A nanobody against redox-active disulfide protein 2: seventeen trials at one interface

The target is redox-active disulfide protein 2 from Planctomycetia, and the sequence shown may be one domain of it. Target sequence: MAKIQVLGTGCSKCGYLLKNAEAVVEERQAGDTVEKVDDIMEVLEFNPSALPALAIDGKVVSVGTVPSPTEIHQLIDQSNQRENL

The binder is a nanobody, a single antibody domain that meets its target mainly through three loops, CDR1 to CDR3. Starting design: EVQLQASGGGFVQPGGSLRLSCAASGYTDGIALMGWFRQAPGKEREFVSAILADSSGTTYYADSVKGRFTISRDNSKNTVYLQMNSLRAEDTATYYCAPLVRLRDSSGGGFRFYWGQGTQVTVSS

Here is the predicted structure of the unmutated complex.
């Protein structure tokens, strides 16, 4: 199970990323969660270089772009596989 | 091209004070906030303080600096200051100012921090 956080608000890419992340979590049905982080202080504490940003289990894995659903699936799989090594 | 230079660093004893300033050049329109960040040797850059660019002027501080640092902006939107009081050895770092700038491309709108050269702050007895 992964905790997915979408950082940022007030931009069109921010909305697109949230929509993609929600779709991926729904498709996987693996108990993953999606949280929108729109409080500016919380966003700044992740130290992203650009917004929107995607974090998985507290680690920023994408900044400034909108990964496709396929790319988000891969990022979640990569995060899980690092746990098994 | 956006260029930012932080200035006002120096050497100071624990308990001392410094005031950093940040002047923007090349571009300042469409920013969401001005931030101060710092990076100590061997560490990742960390957030210190920010001030929103809107009329509210809302300020934010990392827990490690609350009550000791004060961010401010003069009537010019191009200059921000960081007043650092009660300095400690752990505050030693290169300090950077960075606007969070709205960007738009063919895929939509987003934001990005821009960085300049930092100013060194050294707190040592």
């Amino acid at each position: 199970m992964a905790k997915i956080q979408v950082l940022g608000t007030g931009c069109s890419k921010c909305g697109y990323l949230l929509k993609n992340a929600e779709a991926v979590v729904e498709e996987r049905q693996a108990g993953d969660t999606v949280e929108k982080v729109d409080d500016i202080m919380e966003v700044l504490e992740f130290n992203p270089s650009a917004l929107p940003a995607l974090a998985i289990d507290g680690k920023v894995v994408s900044v400034g772009t909108v990964p496709s659903p396929t790319e988000i699936h891969q990022l979640i799989d990569q995060s899980n596989q690092r746990e098994n090594l | 091209e956006v260029q930012l230079q932080a200035s006002g660093g120096g050497f100071v004893q624990p308990g001392g004070s410094l005031r950093l300033s940040c002047a923007a050049s090349g571009y300042t329109d469409g920013i969401a906030l001005m931030g101060w960040f710092r990076q100590a040797p061997g560490k990742e850059r960390e957030f210190v303080s920010a001030i929103l660019a809107d009329s509210s002027g809302t300020t934010y501080y990392a827990d490690s600096v609350k009550g000791r640092f004060t961010i401010s902006r003069d009537n010019s939107k191009n200059t921000v200051y960081l007043q650092m009081n009660s300095l400690r050895a752990e505050d030693t770092a290169t300090y950077y100012c960075a606007p969070l700038v709205r960007l738009r491309d063919s895929s939509g709108g987003g934001f990005r921090f821009y960085w300049g050269q930092g100013t060194q702050v050294t707190v040592s007895s």

Both chains are numbered sequentially from their first residue, so the nanobody numbers do not follow an antibody scheme. The structures and outcomes below were all computed by a prediction model, not measured, and may not reflect real binding.

The target site combined several surfaces. Helix residues I40, M41 and L44 formed an oily patch, met in the starting design by the binder's L33, F47 and Y60. Nearby, the target's S12 and K13 offered polar groups and a positive charge, facing D105 and G109 of the binder's CDR3. Target loop residues G10, C11 and N47 to L51 lined the rest, where R102, F111, R112 and F113 of CDR3 made contact, along with R45 of the framework. The starting design served as the first "best design so far".

1. Trial 1 combined two CDR3 mutations, G108R and G109H. G108 lay only lightly against the target's S12 and K13, while the backbone of G109 hydrogen-bonded to both. The pair was predicted to weaken binding greatly. Neither new side chain could be placed with confidence. Two bulky, potentially positive residues beside K13 may have been unwelcome through size, charge or both, and the trial cannot separate the two mutations. The starting design was kept.

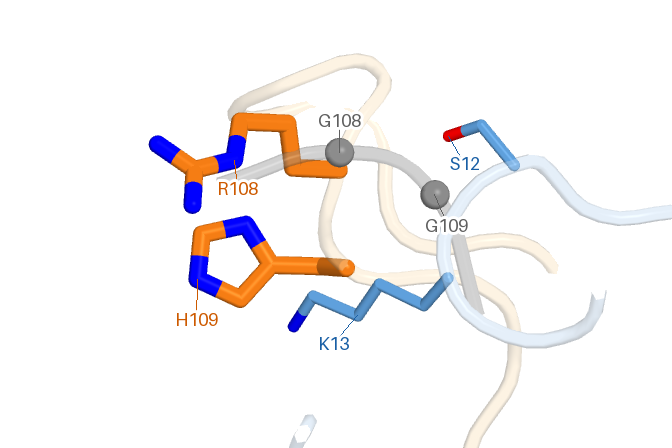
G108R and G109H near target residues S12 and K13, laid onto the earlier design's pose, with old side chains in gray, new ones in orange and target residues in blue. Only one of the repeated predictions is pictured each time, with dashes for its possible hydrogen bonds; only those that persist from model to model count as bonds in the text.

2. Trial 2 made R102G, also in CDR3. The R102 side chain hydrogen-bonded to the backbone of the target's G10. The predicted effect was negative, and plainly so. G102 had no lasting contact with the target, as might be expected of a residue with no side chain to reach G10. Two contacts elsewhere also disappeared: the R45 backbone hydrogen bond to N47 and the packing of F113 against S49. R102 stayed.

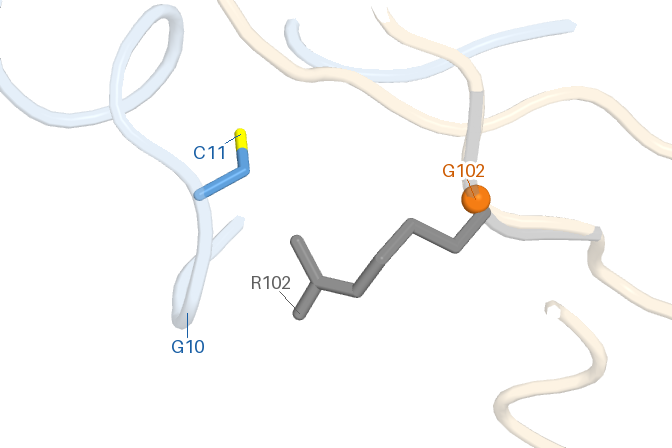
R102G near target residues G10 and C11.

3. Trial 3 was D105Q. In the best design so far, D105 of CDR3 formed a salt bridge with the target's K13. The mutant was expected to be a much weaker binder, and the position of Q105 was uncertain. Glutamine is polar but uncharged, so it cannot replace the salt bridge, which probably accounts for at least part of the loss. D105 was retained.

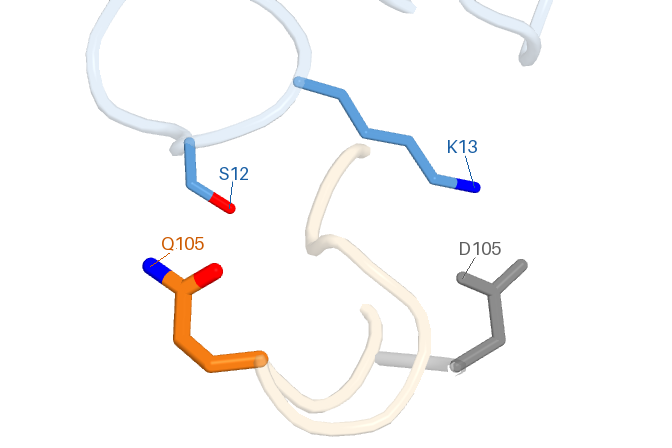
D105Q near target residues S12 and K13, laid onto the earlier design's pose.

4. Trial 4 changed two CDR3 aromatics at once, F111I and F113W. F111 packed against the target's C11 and L51, and F113 against L44 and S49; each also paired backbone to backbone, F111 with L51 and F113 with S49. Predicted binding was greatly reduced, with neither replacement settling into a reliable position. Both mutations altered the size and shape of an oily side chain, but the trial does not show which one did the harm. Neither was carried forward.

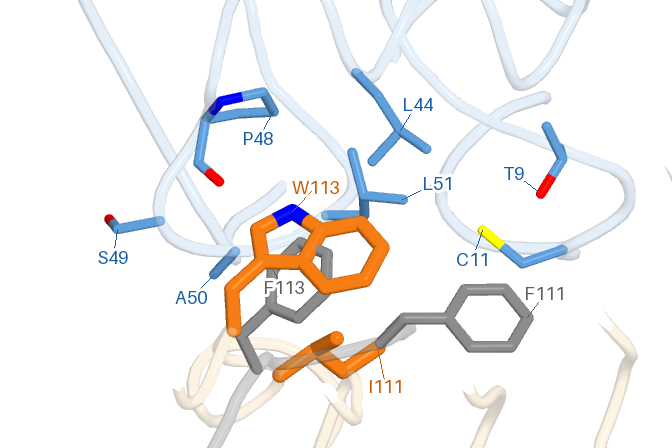
F111I and F113W near target residues including C11, L44, S49 and L51.

5. Trial 5 turned to CDR2 with A50D. The small A50 made only slight contact with the target's L44. The mutation was predicted to diminish binding by a wide margin, and D50 had no dependable placement. A likely reason is that a negative charge sits poorly beside an oily leucine. The alanine remained.

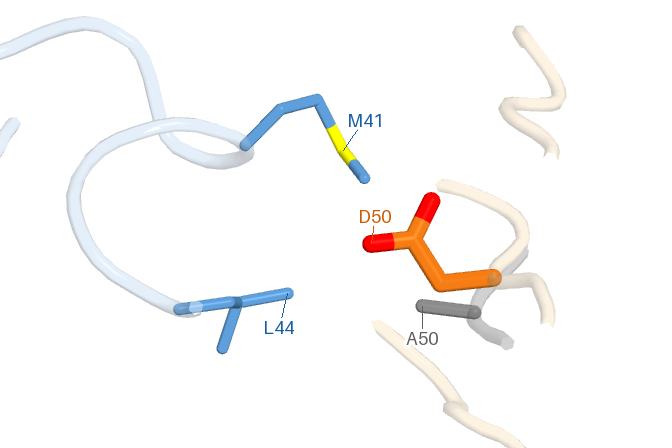
A50D near target residues M41 and L44.

6. Trial 6 returned to position 102 with R102Q, again replacing the side chain that hydrogen-bonded to the backbone of G10. The predicted effect was strongly negative. Q102 could not be located reliably. Glutamine can form hydrogen bonds but is shorter than arginine and uncharged, so it may not have reached G10 in the same way. Why it fared worse than glycine is not clear from the contacts. The design was left unchanged.

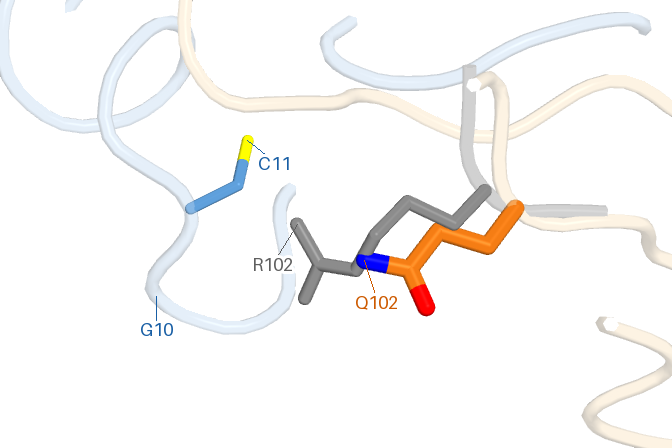
R102Q near target residues G10 and C11.

7. Trial 7 paired G110D with F113Y, both in CDR3. G110 only grazed the target's C11, K13, L51 and P52, whereas F113 packed against L44 and S49 and paired with the S49 backbone. The double mutant was expected to be a far weaker binder, and both new residues were left without a confident position. A charge had been added at 110 and a hydroxyl at 113, and this trial alone cannot divide the blame. Both mutations were dropped.

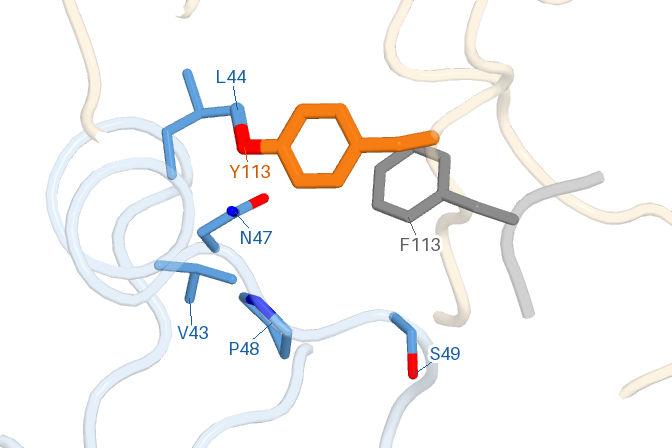
F113Y near target residues including L44, N47 and S49.

8. Trial 8 tested D105H at the K13 salt bridge. Predicted binding was much reduced, and H105 had no trustworthy pose. Histidine is neutral or positive, never negative, so it could not restore the attraction to K13. Like glutamine before it, it was not adopted.

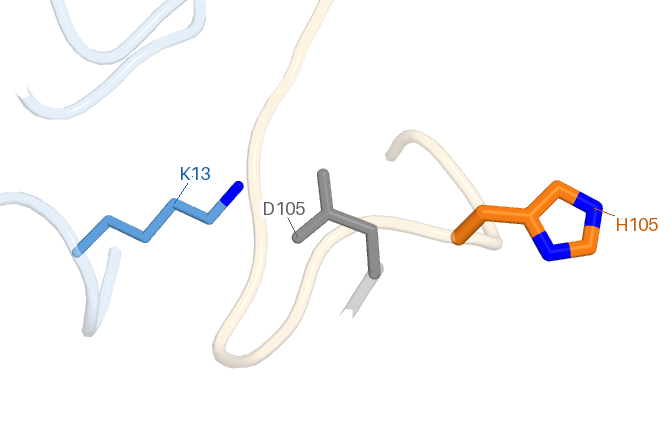
D105H near target residue K13.

9. Trial 9 was L33W in CDR1, where L33 packed against the target's I40. This mutation was predicted to weaken binding severely. W33 was not confidently placed. Tryptophan is also oily but far larger than leucine, so lack of room is a plausible explanation, though not one the contacts can confirm. L33 was kept.

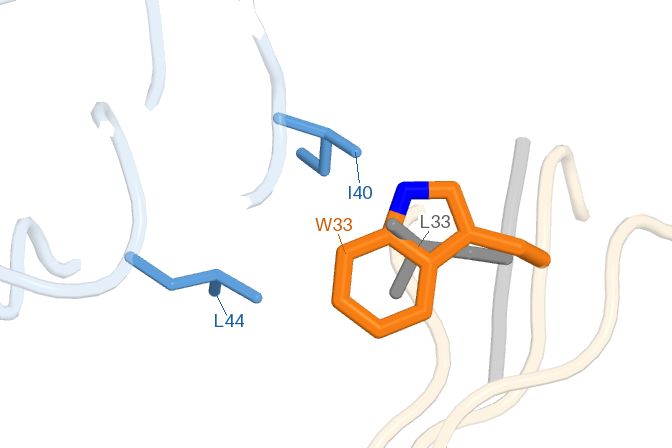
L33W near target residues I40 and L44.

10. Trial 10 made F113Y alone, which removed the G110D mutation of trial 7 from the question. F113 still packed against L44 and S49 in the best design so far. The predicted effect was again heavily negative, with Y113 poorly resolved. One added hydroxyl was therefore enough for a large predicted loss, perhaps because a polar group is costly near the oily L44. F113 remained in place.

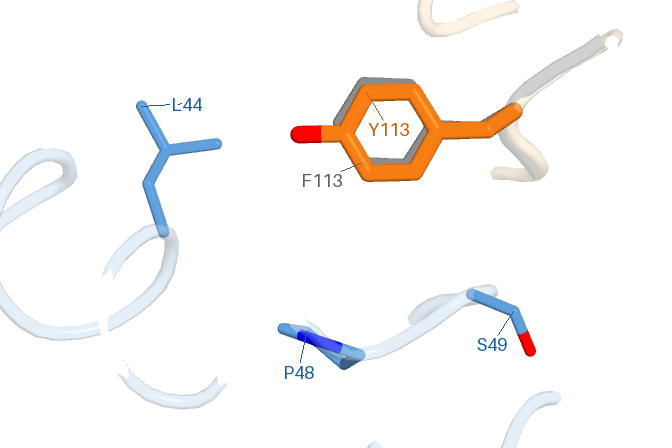
F113Y near target residues L44, P48 and S49, laid onto the earlier design's pose.

11. Trial 11 tried R102K, a swap that preserves the positive charge at the residue reaching the G10 backbone. The mutant was expected to be a much weaker binder. K102 held no stable contact with the target. Charge alone thus seems not to have been enough; the larger, differently shaped end of arginine may matter. The arginine was retained.

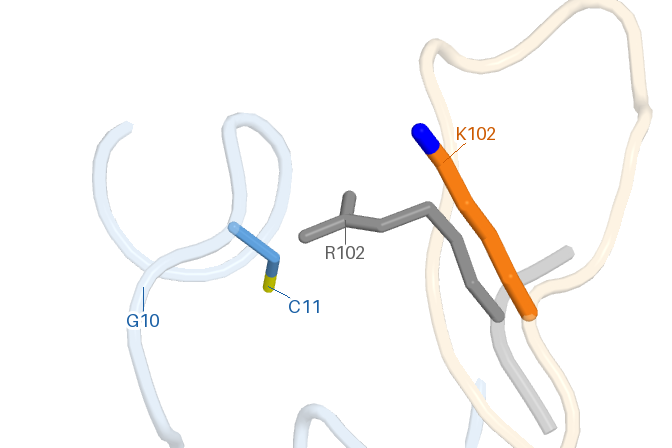
R102K near target residues G10 and C11.

12. Trial 12 joined A50I in CDR2 to S107I in CDR3. A50 touched L44 only lightly, and S107 had similarly slight contact with K13 and Y16. The pair was predicted to strengthen binding, a plain gain. I50 now packed against I40 and L44, I107 packed against K13, and the framework residue F37 gained packing with L44. Larger oily side chains probably covered more of the surface, although the share of each mutation is unknown. Both were carried forward in the new best design.

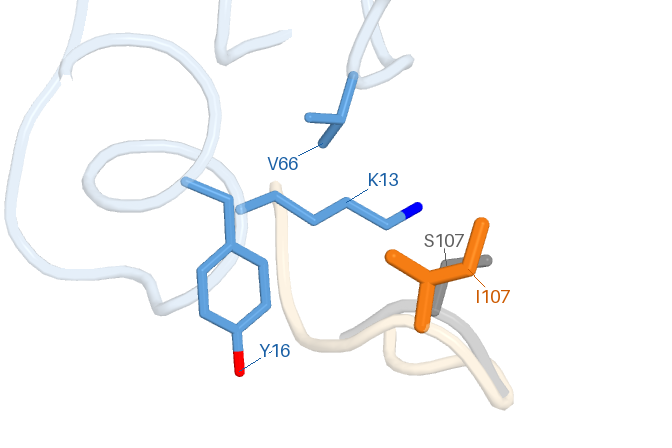
S107I near target residues K13, Y16 and V66.

13. Trial 13 tested D105V in this new background, where D105 still held its salt bridge with K13. Predicted binding fell sharply. V105 made no steady contact with the target. I107 lost its packing against K13, and G109 lost its backbone hydrogen bonds to S12 and K13, while the G108 backbone gained one to K13. An uncharged, oily valine cannot pair with a lysine, which is the likeliest root of the loss. D105 stayed.

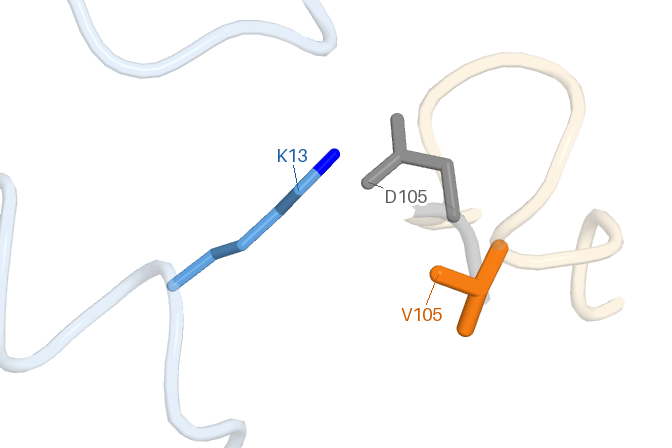
D105V near target residue K13.

14. Trial 14 was G110W in CDR3. G110 brushed against C11, K13 and L51 without substantial packing. The mutation was predicted to boost binding, again a plain gain. W110 packed against K13, A50 and G64 of the target, and I107 added Y16 to its contacts, while the binder's R112 lost its packing against the target's A50. The broad aromatic surface of tryptophan probably filled space that glycine had left open. G110W joined the best design so far.

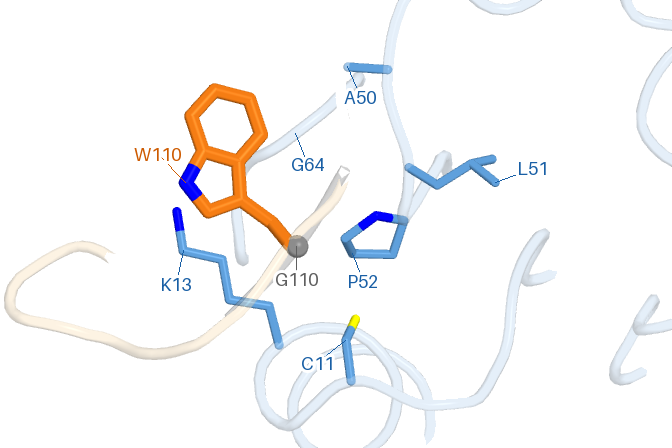
G110W near target residues including K13, A50 and G64.

15. Trial 15 combined I107F and F111L. I107 packed against K13 and Y16; F111 packed against G10, C11 and L51 and paired with the L51 backbone. Predicted binding was essentially unchanged. F107 made only light contact with K13 and Y16, whereas L111 kept C11, L51 and the backbone pairing but not G10. F113 also lost its packing against S49. Why these losses cost so little overall is not evident from the contacts. The mutations were not carried forward.

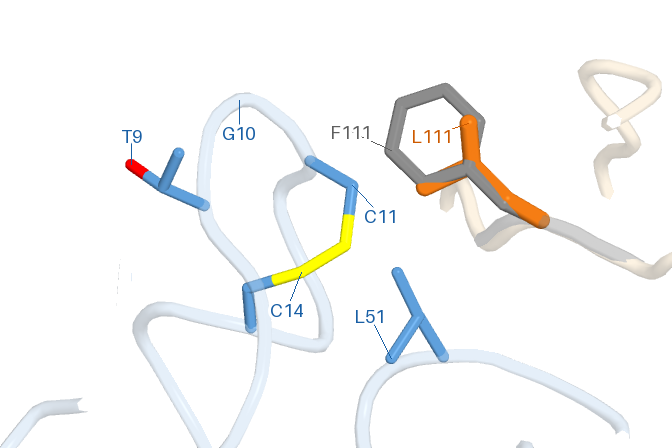
F111L near target residues including G10, C11 and L51.

16. Trial 16 made F111W together with F113S. F111 contacted G10, C11 and L51, and F113 contacted L44 and S49. The combination was predicted to weaken binding greatly, and neither new residue had a confident position. Serine is small and polar, a poor substitute for phenylalanine against L44, but the pair leaves the effect of F111W unresolved. Both phenylalanines remained.

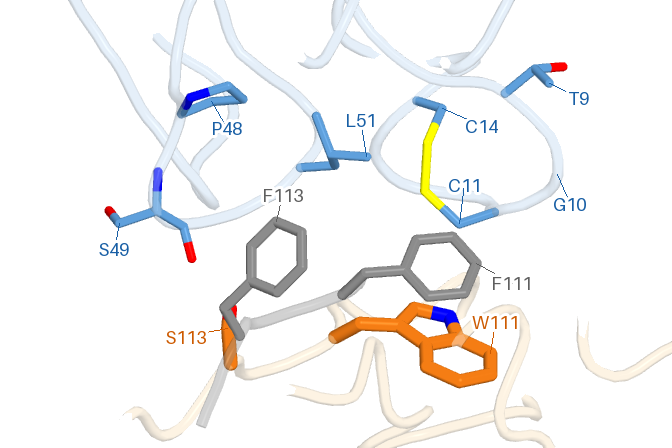
F111W and F113S near target residues including C11, S49 and L51, laid onto the earlier design's pose.

17. Trial 17 was M34W in CDR1, at a residue with no steady contact to the target. The mutant was expected to be a stronger binder, by a plain margin. W34 did not touch the target either, and two contacts vanished: I50 with I40, and F113 with S49. The contacts therefore do not explain the gain; an indirect effect within the nanobody is possible but unproven. M34W was carried forward.

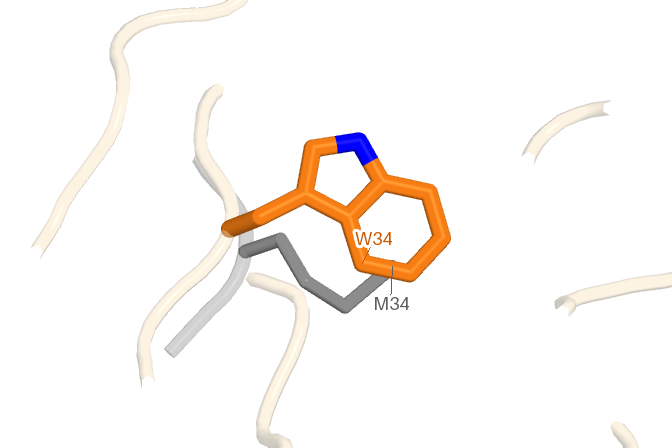
M34W in the binder, with no target residue close enough to be drawn.

The design from trial 17 was the overall best, and was predicted to bind far better than the starting design. It carries M34W, A50I, S107I and G110W. Final design: EVQLQASGGGFVQPGGSLRLSCAASGYTDGIALWGWFRQAPGKEREFVSIILADSSGTTYYADSVKGRFTISRDNSKNTVYLQMNSLRAEDTATYYCAPLVRLRDSIGGWFRFYWGQGTQVTVSS

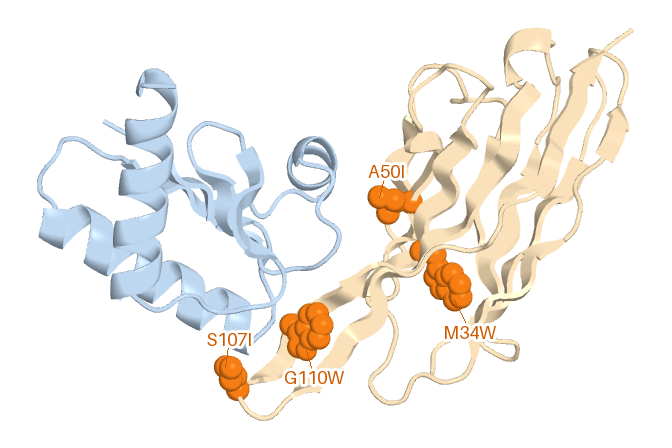
The whole final complex, with the target in pale blue, the binder in pale orange and the side chains that differ from the start as orange spheres.

What this target wants from a binder

The predictions favor an acid facing K13. D105 held that salt bridge to the end, and glutamine, histidine and valine all brought large predicted losses.

They also favor oily side chains over I40, M41 and L44. L33, F37, F47, I50 and Y60 shared this patch in the final design. Aspartate at 50 was strongly disfavored, as was tryptophan at 33, so both charge and excess bulk are risks here.

At 113, phenylalanine is the safest choice: tyrosine alone was costly, while tryptophan and serine failed only in pairs. Position 111 looks more tolerant, since leucine held its ground alongside I107F; isoleucine and tryptophan were never tested there alone.

Around K13, isoleucine at 107 and tryptophan at 110 added useful surface, although the isoleucine was tested only with A50I. Glycines 108 and 109 are best left alone, on the evidence of one double mutant.

Arginine at 102 outperformed glycine, glutamine and lysine in the starting background. Its bond to G10 is not among the final design's contacts, so that lesson is less secure. The benefit of tryptophan at 34 is a reminder that a residue away from the interface can still alter predicted binding.